Interviewer: What surface does this minibinder cover?

Designer: A mostly helical patch on a co-chaperone DjlA N-terminal domain-containing protein from Rhodobacterales, where hydrophobic side chains lie among many acidic ones. All structures and binding effects here are computed, with no binder made or measured.

Interviewer: The target sequence is: MIRVNILQRNNKDKGGPPLPDLPHALTPEDCLIAVMMTVSLSDGQIRTSELLRIEEIVDHLPVFASYDADRIKQVSQTVFDLMSEEDGLDALFGLVRENLPNHLWETAYAMACDVAAADAVMREGELRLLEEIRYELNIDRLHAAAIERGARARHMTL

The starting binder, our first reference, is: DDDDDDDEYEEVLEFAKEIRKIMKSLARENAKKGGDNVGPNAVLFHFNLNVKFFKRQFKKTKDPEEKKKLLKKFKSEFFFLLLLFLFLLERQSQ

Structure prediction before any mutation:
Amino acid sequence: MIRVNILQRNNKDKGGPPLPDLPHALTPEDCLIAVMMTVSLSDGQIRTSELLRIEEIVDHLPVFASYDADRIKQVSQTVFDLMSEEDGLDALFGLVRENLPNHLWETAYAMACDVAAADAVMREGELRLLEEIRYELNIDRLHAAAIERGARARHMTL
Amino acid sequence: DDDDDDDEYEEVLEFAKEIRKIMKSLARENAKKGGDNVGPNAVLFHFNLNVKFFKRQFKKTKDPEEKKKLLKKFKSEFFFLLLLFLFLLERQSQ
């Protein structure tokens, strides 16, 4: 209840990114980016290279055809602020479930797996986070395994 | 015996809450001194994730022996994360 009130503010950005009264009403695209951001943050602060990786995904996937790449920074700051709070992950997943159509929940999981697979070594924190995403987005265990394997296959190197 | 596991579960959660209070207080003091909280905040993020993961794992687990293993494991992990947090702050004193 209280978390919903904080998170329903409109985007009225006239200059720099809005501060702690973010996030605004999240679009489905924002939700996909937010889920990818949780994986990037599991290794620490989001670095420039990690933002470029997410921007690359946004540039190449049809679901983001109309998405404003400049908004990625605002979403990343919102995710970072939430994940620093005790119940922030619960709040983030609540917003994702509310604002991301159900048919895209496996898409969100697939994108999270792609971000995680880009690291040469997947850490236990990333594995625990992927398990939390699977649970929160109600991903069937067999489907999750297939998605994870597909992500691994796409990120193999020569 | 199940009642004892639930009591210990609440004790581990309270332990985690106290650790989180300590971390937040120290990060605030470090920021007032002009310190950098990038590393410490990363630890706090992992801490919050591990609390969420622990709660779900404990709820899923039915076997009393596995519950006791979870309680011991995560109490140790929460304490380790506090030590890592303190280490990162101490490095900034250099």
């Amino acid at each position: 209840m209280i978390r919903v009130n904080i998170l329903q503010r409109n985007n009225k950005d006239k200059g720099g990114p809005p501060l702690p009264d973010l996030p605004h009403a999240l679009t489905p695209e924002d939700c996909l980016i937010a889920v990818m951001m949780t994986v990037s943050l599991s290794d620490g602060q989001i670095r420039t290279s990690e933002l470029l990786r997410i921007e690359e995904i946004v540039d190449h996937l049809p679901v983001f055809a109309s998405y404003d790449a400049d908004r990625i920074k605002q979403v990343s700051q919102t995710v970072f602020d939430l994940m620093s709070e005790e119940d922030g992950l619960d709040a983030l997943f609540g917003l994702v479930r509310e604002n991301l159509p159900n048919h895209l929940w496996e898409t969100a999981y697939a994108m999270a797996c792609d971000v995680a697979a880009a690291d040469a070594v997947m850490r236990e924190g990333e594995l625990r986070l992927l398990e939390e995403i699977r649970y929160e987005l109600n991903i069937d265990r067999l489907h999750a395994a297939a998605i994870e394997r597909g992500a691994r296959a796409r990120h193999m190197t020569l | 015996d199940d009642d004892d596991d639930d009591d210990e579960y609440e004790e581990v959660l309270e332990f985690a809450k106290e650790i989180r209070k300590i971390m937040k207080s120290l990060a605030r003091e470090n920021a007032k001194k002009g310190g950098d909280n990038v590393g410490p905040n990363a630890v706090l993020f992992h801490f919050n994730l591990n609390v969420k993961f622990f709660k779900r794992q404990f709820k899923k687990t039915k076997d009393p022996e596995e519950k006791k293993k979870l309680l011991k494991k995560f109490k140790s992990e929460f304490f380790f994360l506090l030590l890592l947090f303190l280490f990162l702050l101490e490095r900034q004193s250099q």

The first candidate carries binder mutations p.Phe45Leu and p.Glu77Gln. What happens?

Designer: Predicted affinity is far lower. Phe45, on binder helix 2, rests against target Leu41, Ser42 and Met83, while Glu77, on helix 3, pairs with target Arg128. The candidate cannot be placed reliably, so its contacts are unknown.

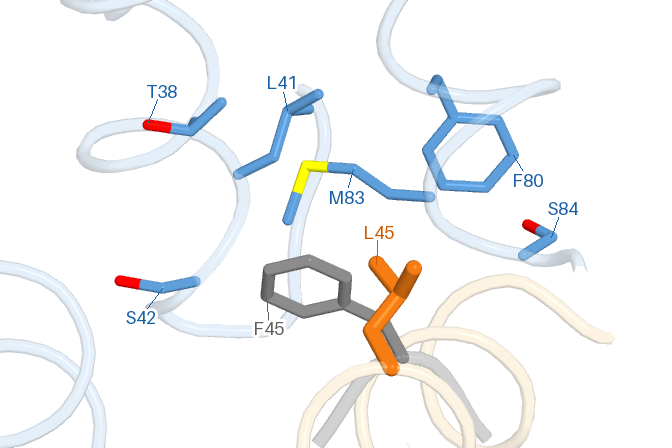
p.Phe45Leu near target Leu41 and Met83, with the old side chain gray, the new orange and target residues blue. Only one of the repeated predictions is pictured each time, with dashes for its possible hydrogen bonds; only those that persist from model to model count as bonds in the text.

Interviewer: What about p.Gly39Gln with p.Asn41Lys?

Designer: Predicted affinity is higher, and this becomes the reference. On helix 2, Gln39 gains only glancing contact with the target's Gly44 loop. Where Asn41 grazed target Phe80, Lys41 lies against it and forms a salt bridge with target Asp81. Lysine's long, positively tipped chain plausibly suits both, though neither mutation is isolated.

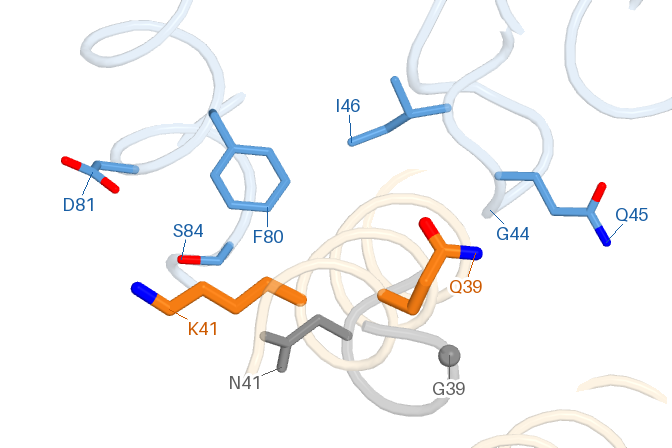
p.Asn41Lys and p.Gly39Gln with target Gly44, Phe80 and Asp81.

Interviewer: And p.Gln39Phe with p.Phe45Asp?

Designer: That gives much lower predicted affinity, with no dependable binding arrangement. Aspartate may be costly to bury where Phe45 met target Leu41, Met83 and Leu89.

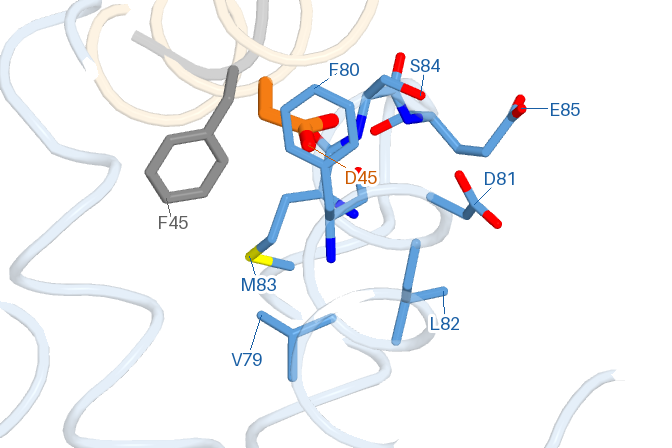
p.Phe45Asp overlaid on the reference pose, near target Phe80 and Met83.

Interviewer: How do p.Phe45Lys and p.Leu49Phe fare?

Designer: Predicted affinity is far lower, and the placement is uncertain. Both original side chains touch target Leu89, so added charge and bulk may disturb a shared hydrophobic patch.

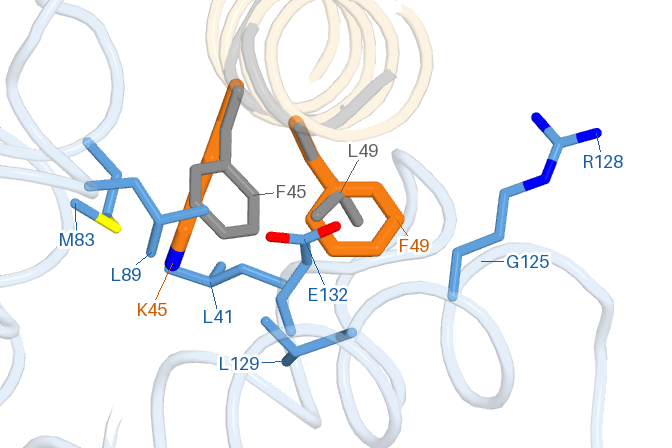
p.Phe45Lys and p.Leu49Phe overlaid on the reference pose, near target Met83, Leu89 and Leu129.

Interviewer: What of p.Lys41Ala with p.His46Phe?

Designer: The pair has much lower predicted affinity. Ala41 still touches target Phe80 but loses the salt bridge. Phe46 stays against the target loop, yet cannot make histidine's hydrogen bond to the backbone of target Ser42. Either polar loss could matter.

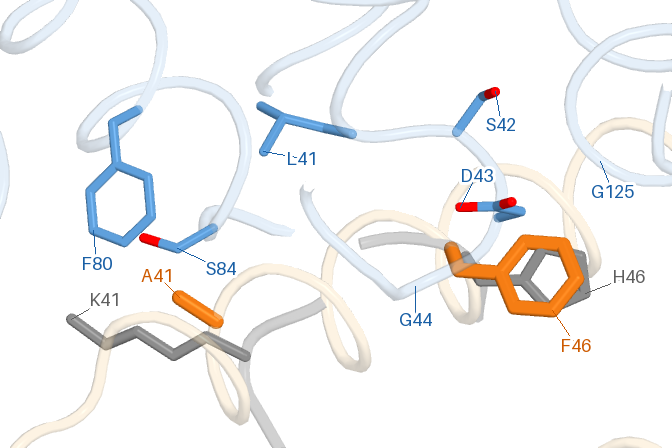
p.His46Phe and p.Lys41Ala with target Ser42, Gly44 and Phe80.

Interviewer: And p.Lys52Trp with p.Phe53Leu?

Designer: Predicted affinity is far lower. On helix 2, Lys52 forms salt bridges with target Asp90, Glu132 and Glu136; tryptophan offers packing and a hydrogen bond but no charge. Leu53 meets target Leu129, abandoning the phenylalanine's contacts with target Arg128, Glu131 and Glu132.

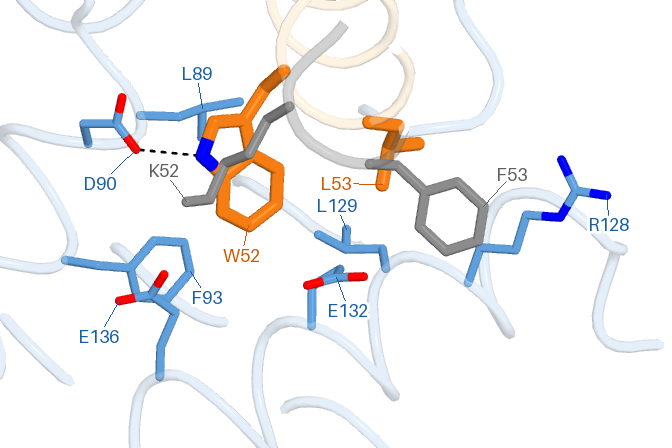
p.Lys52Trp and p.Phe53Leu with target Asp90, Arg128 and Glu132.

Interviewer: Suppose p.Gln39Gly accompanies p.His46Phe?

Designer: Again predicted affinity is much lower. Position 39 only skims the target either way, while Phe46 loses contact with target Asp43 and Gly44 along with the backbone hydrogen bond. This suggests that polar histidine suits the loop.

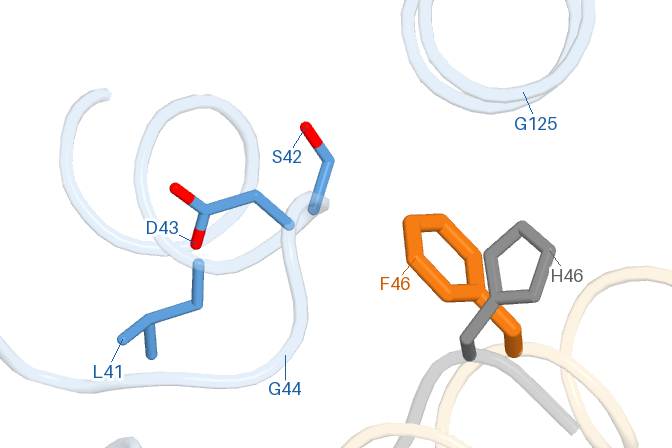
p.His46Phe with target Ser42, Asp43 and Gly125.

Interviewer: What do p.Arg20His and p.Lys52His do?

Designer: They leave predicted affinity far lower. Position 20, on helix 1, loses its salt bridge to target Glu86. His52 makes hydrogen bonds to target Asp90 and Glu132 in place of salt bridges. Mostly neutral histidine probably complements these acids poorly.

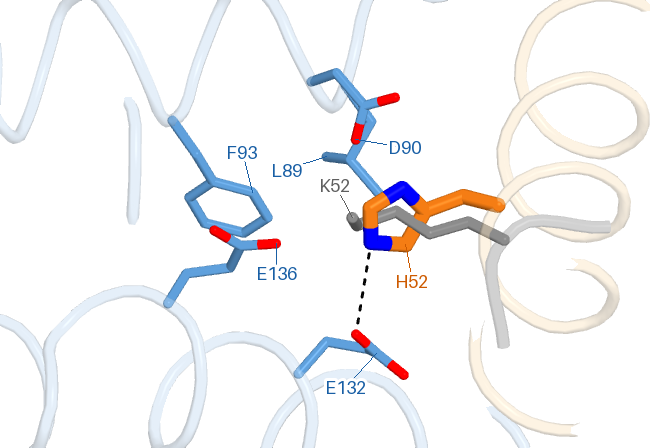
p.Lys52His with target Asp90, Glu132 and Glu136.

Interviewer: And p.Gln39Tyr with p.Asn50Gln?

Designer: Predicted affinity is much lower. Tyr39 loses a faint touch on the target loop, while Gln50 retains the hydrogen bond to target Arg128. The contacts do not explain so large a drop.

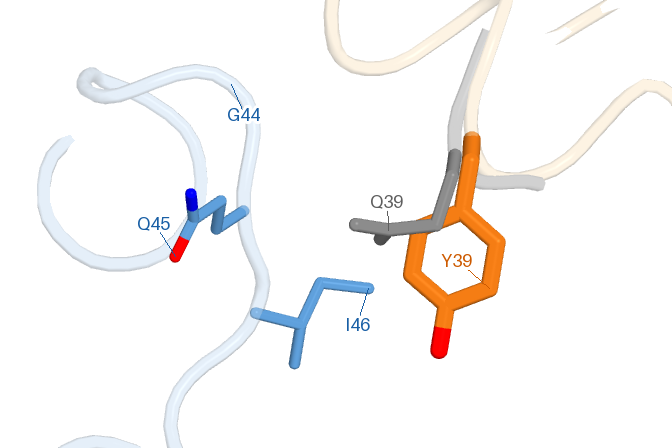
p.Gln39Tyr with target Gly44, Gln45 and Ile46.

Interviewer: How about p.Lys24Gly with p.Asn48Arg?

Designer: Far lower predicted affinity results, without a trustworthy pose. Lys24 had paired with target Glu85, and Asn48 had hydrogen-bonded to the target backbone from Met83 to Glu85. Arginine may be too long there, and glycine may loosen helix 1.

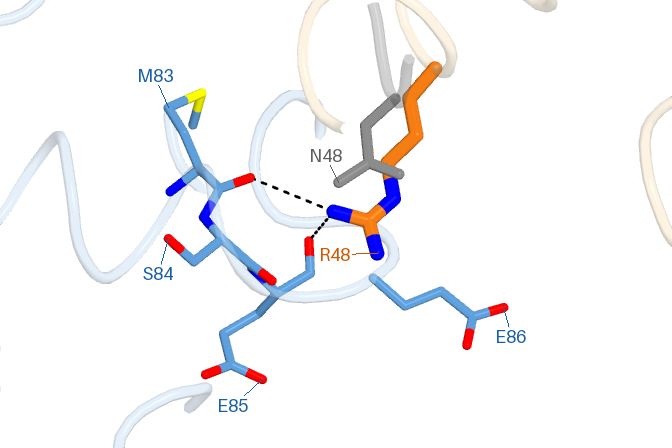
p.Asn48Arg with target Met83, Ser84 and Glu85.

Interviewer: What follows from p.Arg20Gln and p.Leu49Phe?

Designer: Predicted affinity is much lower. Gln20 loses arginine's salt bridge and backbone hydrogen bond. Phe49 keeps target Leu89 and Leu129 and reaches target Glu132, whose salt bridge with binder Lys52 disappears. The ring may crowd that pairing.

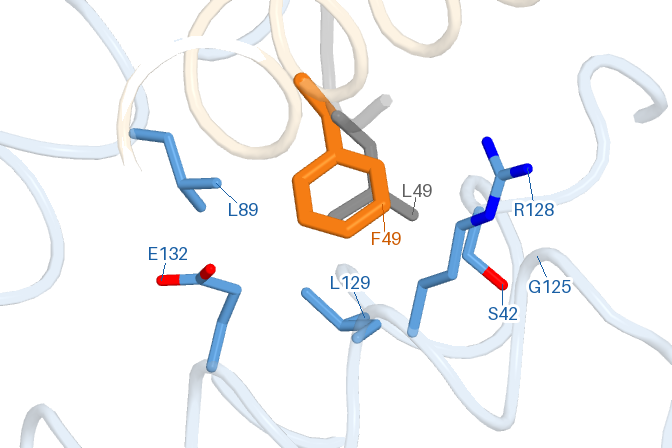
p.Leu49Phe with target Leu89, Leu129 and Glu132.

Interviewer: And p.Arg20Lys with p.Phe53Met?

Designer: This candidate's predicted affinity is far lower, and its placement is unresolved. Charge and hydrophobicity are preserved, so shape may matter: Arg20 reached the backbone of target Ser84, and Phe53 laid a ring against target Arg128.

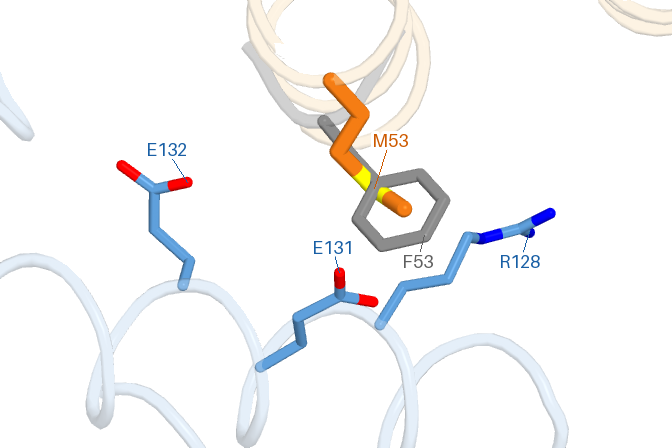
p.Phe53Met with target Arg128, Glu131 and Glu132.

Interviewer: What about p.Ala42Gly with p.Arg56Glu?

Designer: Predicted affinity is much lower, and no reliable complex emerges. Ala42 had touched target Gly44, and Arg56 had paired with target Glu132. Glutamate would probably repel that acid, while glycine may weaken helix 2.

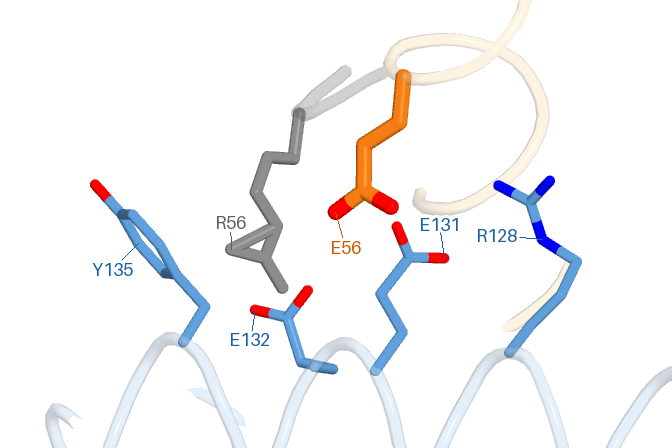
p.Arg56Glu with target Glu131, Glu132 and Tyr135.

Interviewer: And p.His46Gly with p.Lys52Phe?

Designer: Together they give far lower predicted affinity, and the binder shifts. Gly46 has none of histidine's steady contacts. Phe52 still meets target Leu89 and Phe93 but forms no salt bridges, suggesting that packing alone is insufficient there.

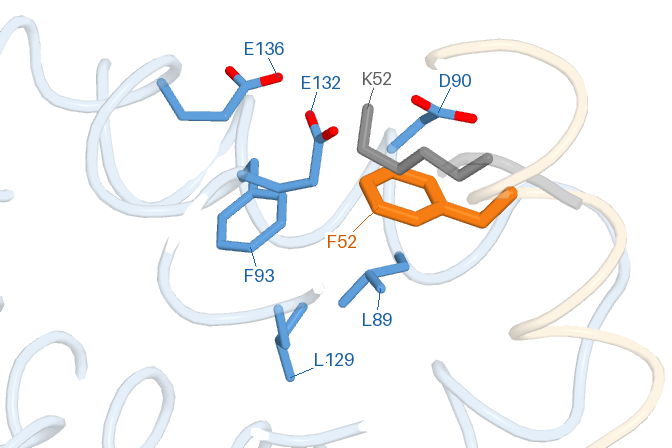
p.Lys52Phe with target Leu89, Asp90 and Phe93.

Interviewer: How do p.Val43His and p.Arg56Lys compare?

Designer: Predicted affinity is much lower. Position 43 brushes target Gly44 either way. Lys56 keeps the salt bridge to target Glu132 but loses target Tyr135, which may prefer arginine's flat end. Binder Leu49 and Lys52 also lose target Leu89.

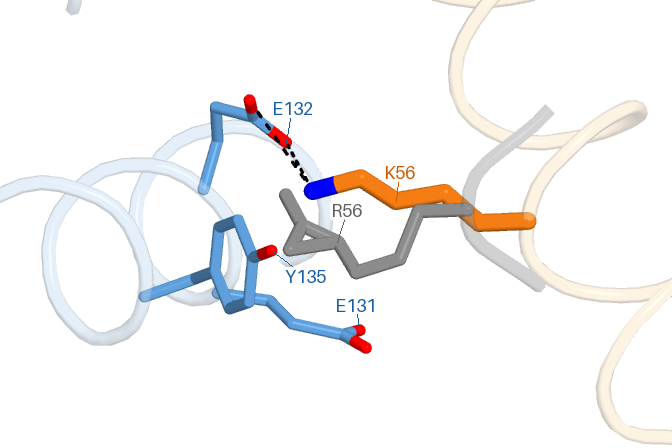
p.Arg56Lys with target Glu132 and Tyr135.

Interviewer: What of p.Gln39Gly with p.Phe53Tyr?

Designer: Predicted affinity is essentially unchanged, so the reference stays. Tyr53 preserves the ring's contacts with target Arg128, Glu131 and Glu132. Gly39 loses its light touch on the loop, hinting that Lys41 mattered more in the earlier gain.

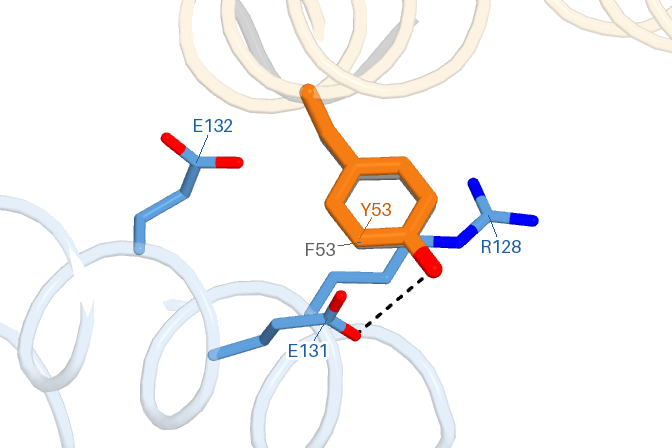
p.Phe53Tyr with target Arg128, Glu131 and Glu132.

Interviewer: And p.Val43Met with p.Phe45Val?

Designer: Predicted affinity is higher, making this the reference. Met43, like valine, only grazes target Gly44. Val45 keeps target Leu41 and Met83, exchanging target Thr38, Ser42 and Leu89 for Phe80 and Ser84. Binder Val38 and Ala42 also gain target Phe80. A smaller side chain may let the helix settle closer, though Met43 could contribute.

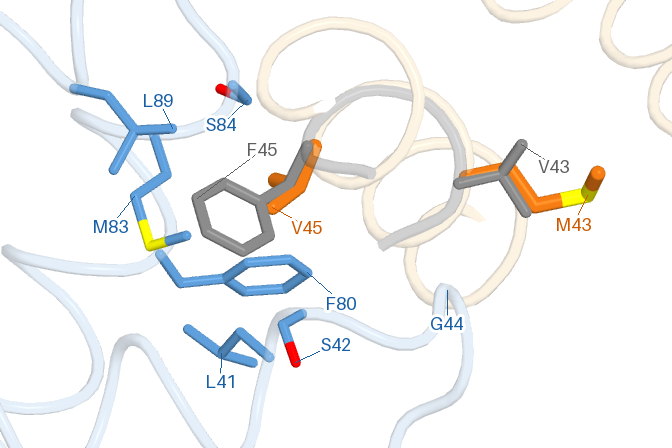
p.Phe45Val and p.Val43Met with target Leu41, Gly44, Phe80 and Met83.

Interviewer: What happens with p.Phe53Leu and p.Lys55Met?

Designer: Predicted affinity is far lower. Leu53 retains only target Arg128 among the ring's partners, and Met55 loses lysine's salt bridge to target Asp87. Reduced packing, lost charge or both may be responsible.

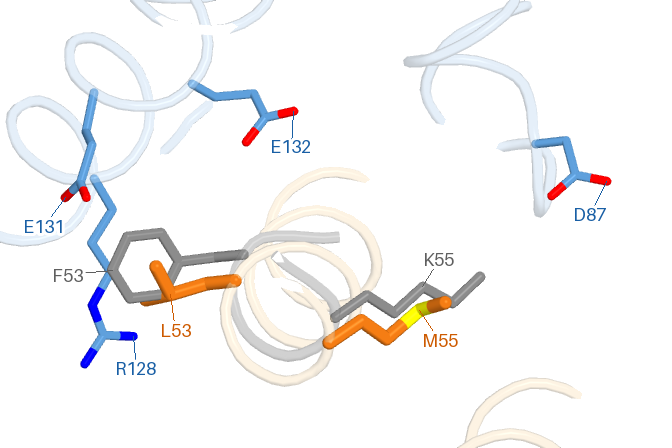
p.Phe53Leu and p.Lys55Met with target Asp87, Arg128 and Glu132.

Interviewer: Which design is best overall?

Designer: The one carrying p.Gly39Gln, p.Asn41Lys, p.Val43Met and p.Phe45Val, with predicted affinity far higher than at the start.

Its sequence is: DDDDDDDEYEEVLEFAKEIRKIMKSLARENAKKGGDNVQPKAMLVHFNLNVKFFKRQFKKTKDPEEKKKLLKKFKSEFFFLLLLFLFLLERQSQ

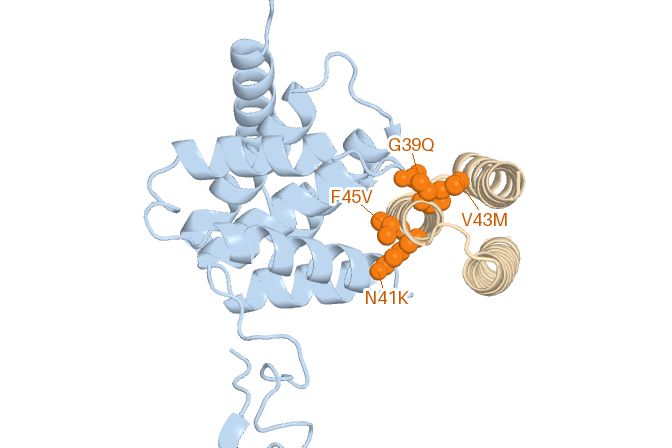
The final complex, with the target pale blue, the binder pale orange and side chains differing from the start as orange spheres.

Interviewer: So what does this target want from a binder?

Designer: The predictions favor an interface carried by helix 2, with positive side chains facing target acids: binder Lys41, Lys52, Lys55 and Arg56, supported by Arg20 on helix 1. Between them, they favor hydrophobic Val45 and Leu49, an aromatic ring at 53, and His46 and Asn48 hydrogen-bonding to the target backbone.

Because the mutations come in pairs, individual preferences remain inferences. The predictions argue against charge at 45, extra bulk at 48 or 49, replacing His46, neutralizing 52, removing the ring at 53 and placing an acid at 56.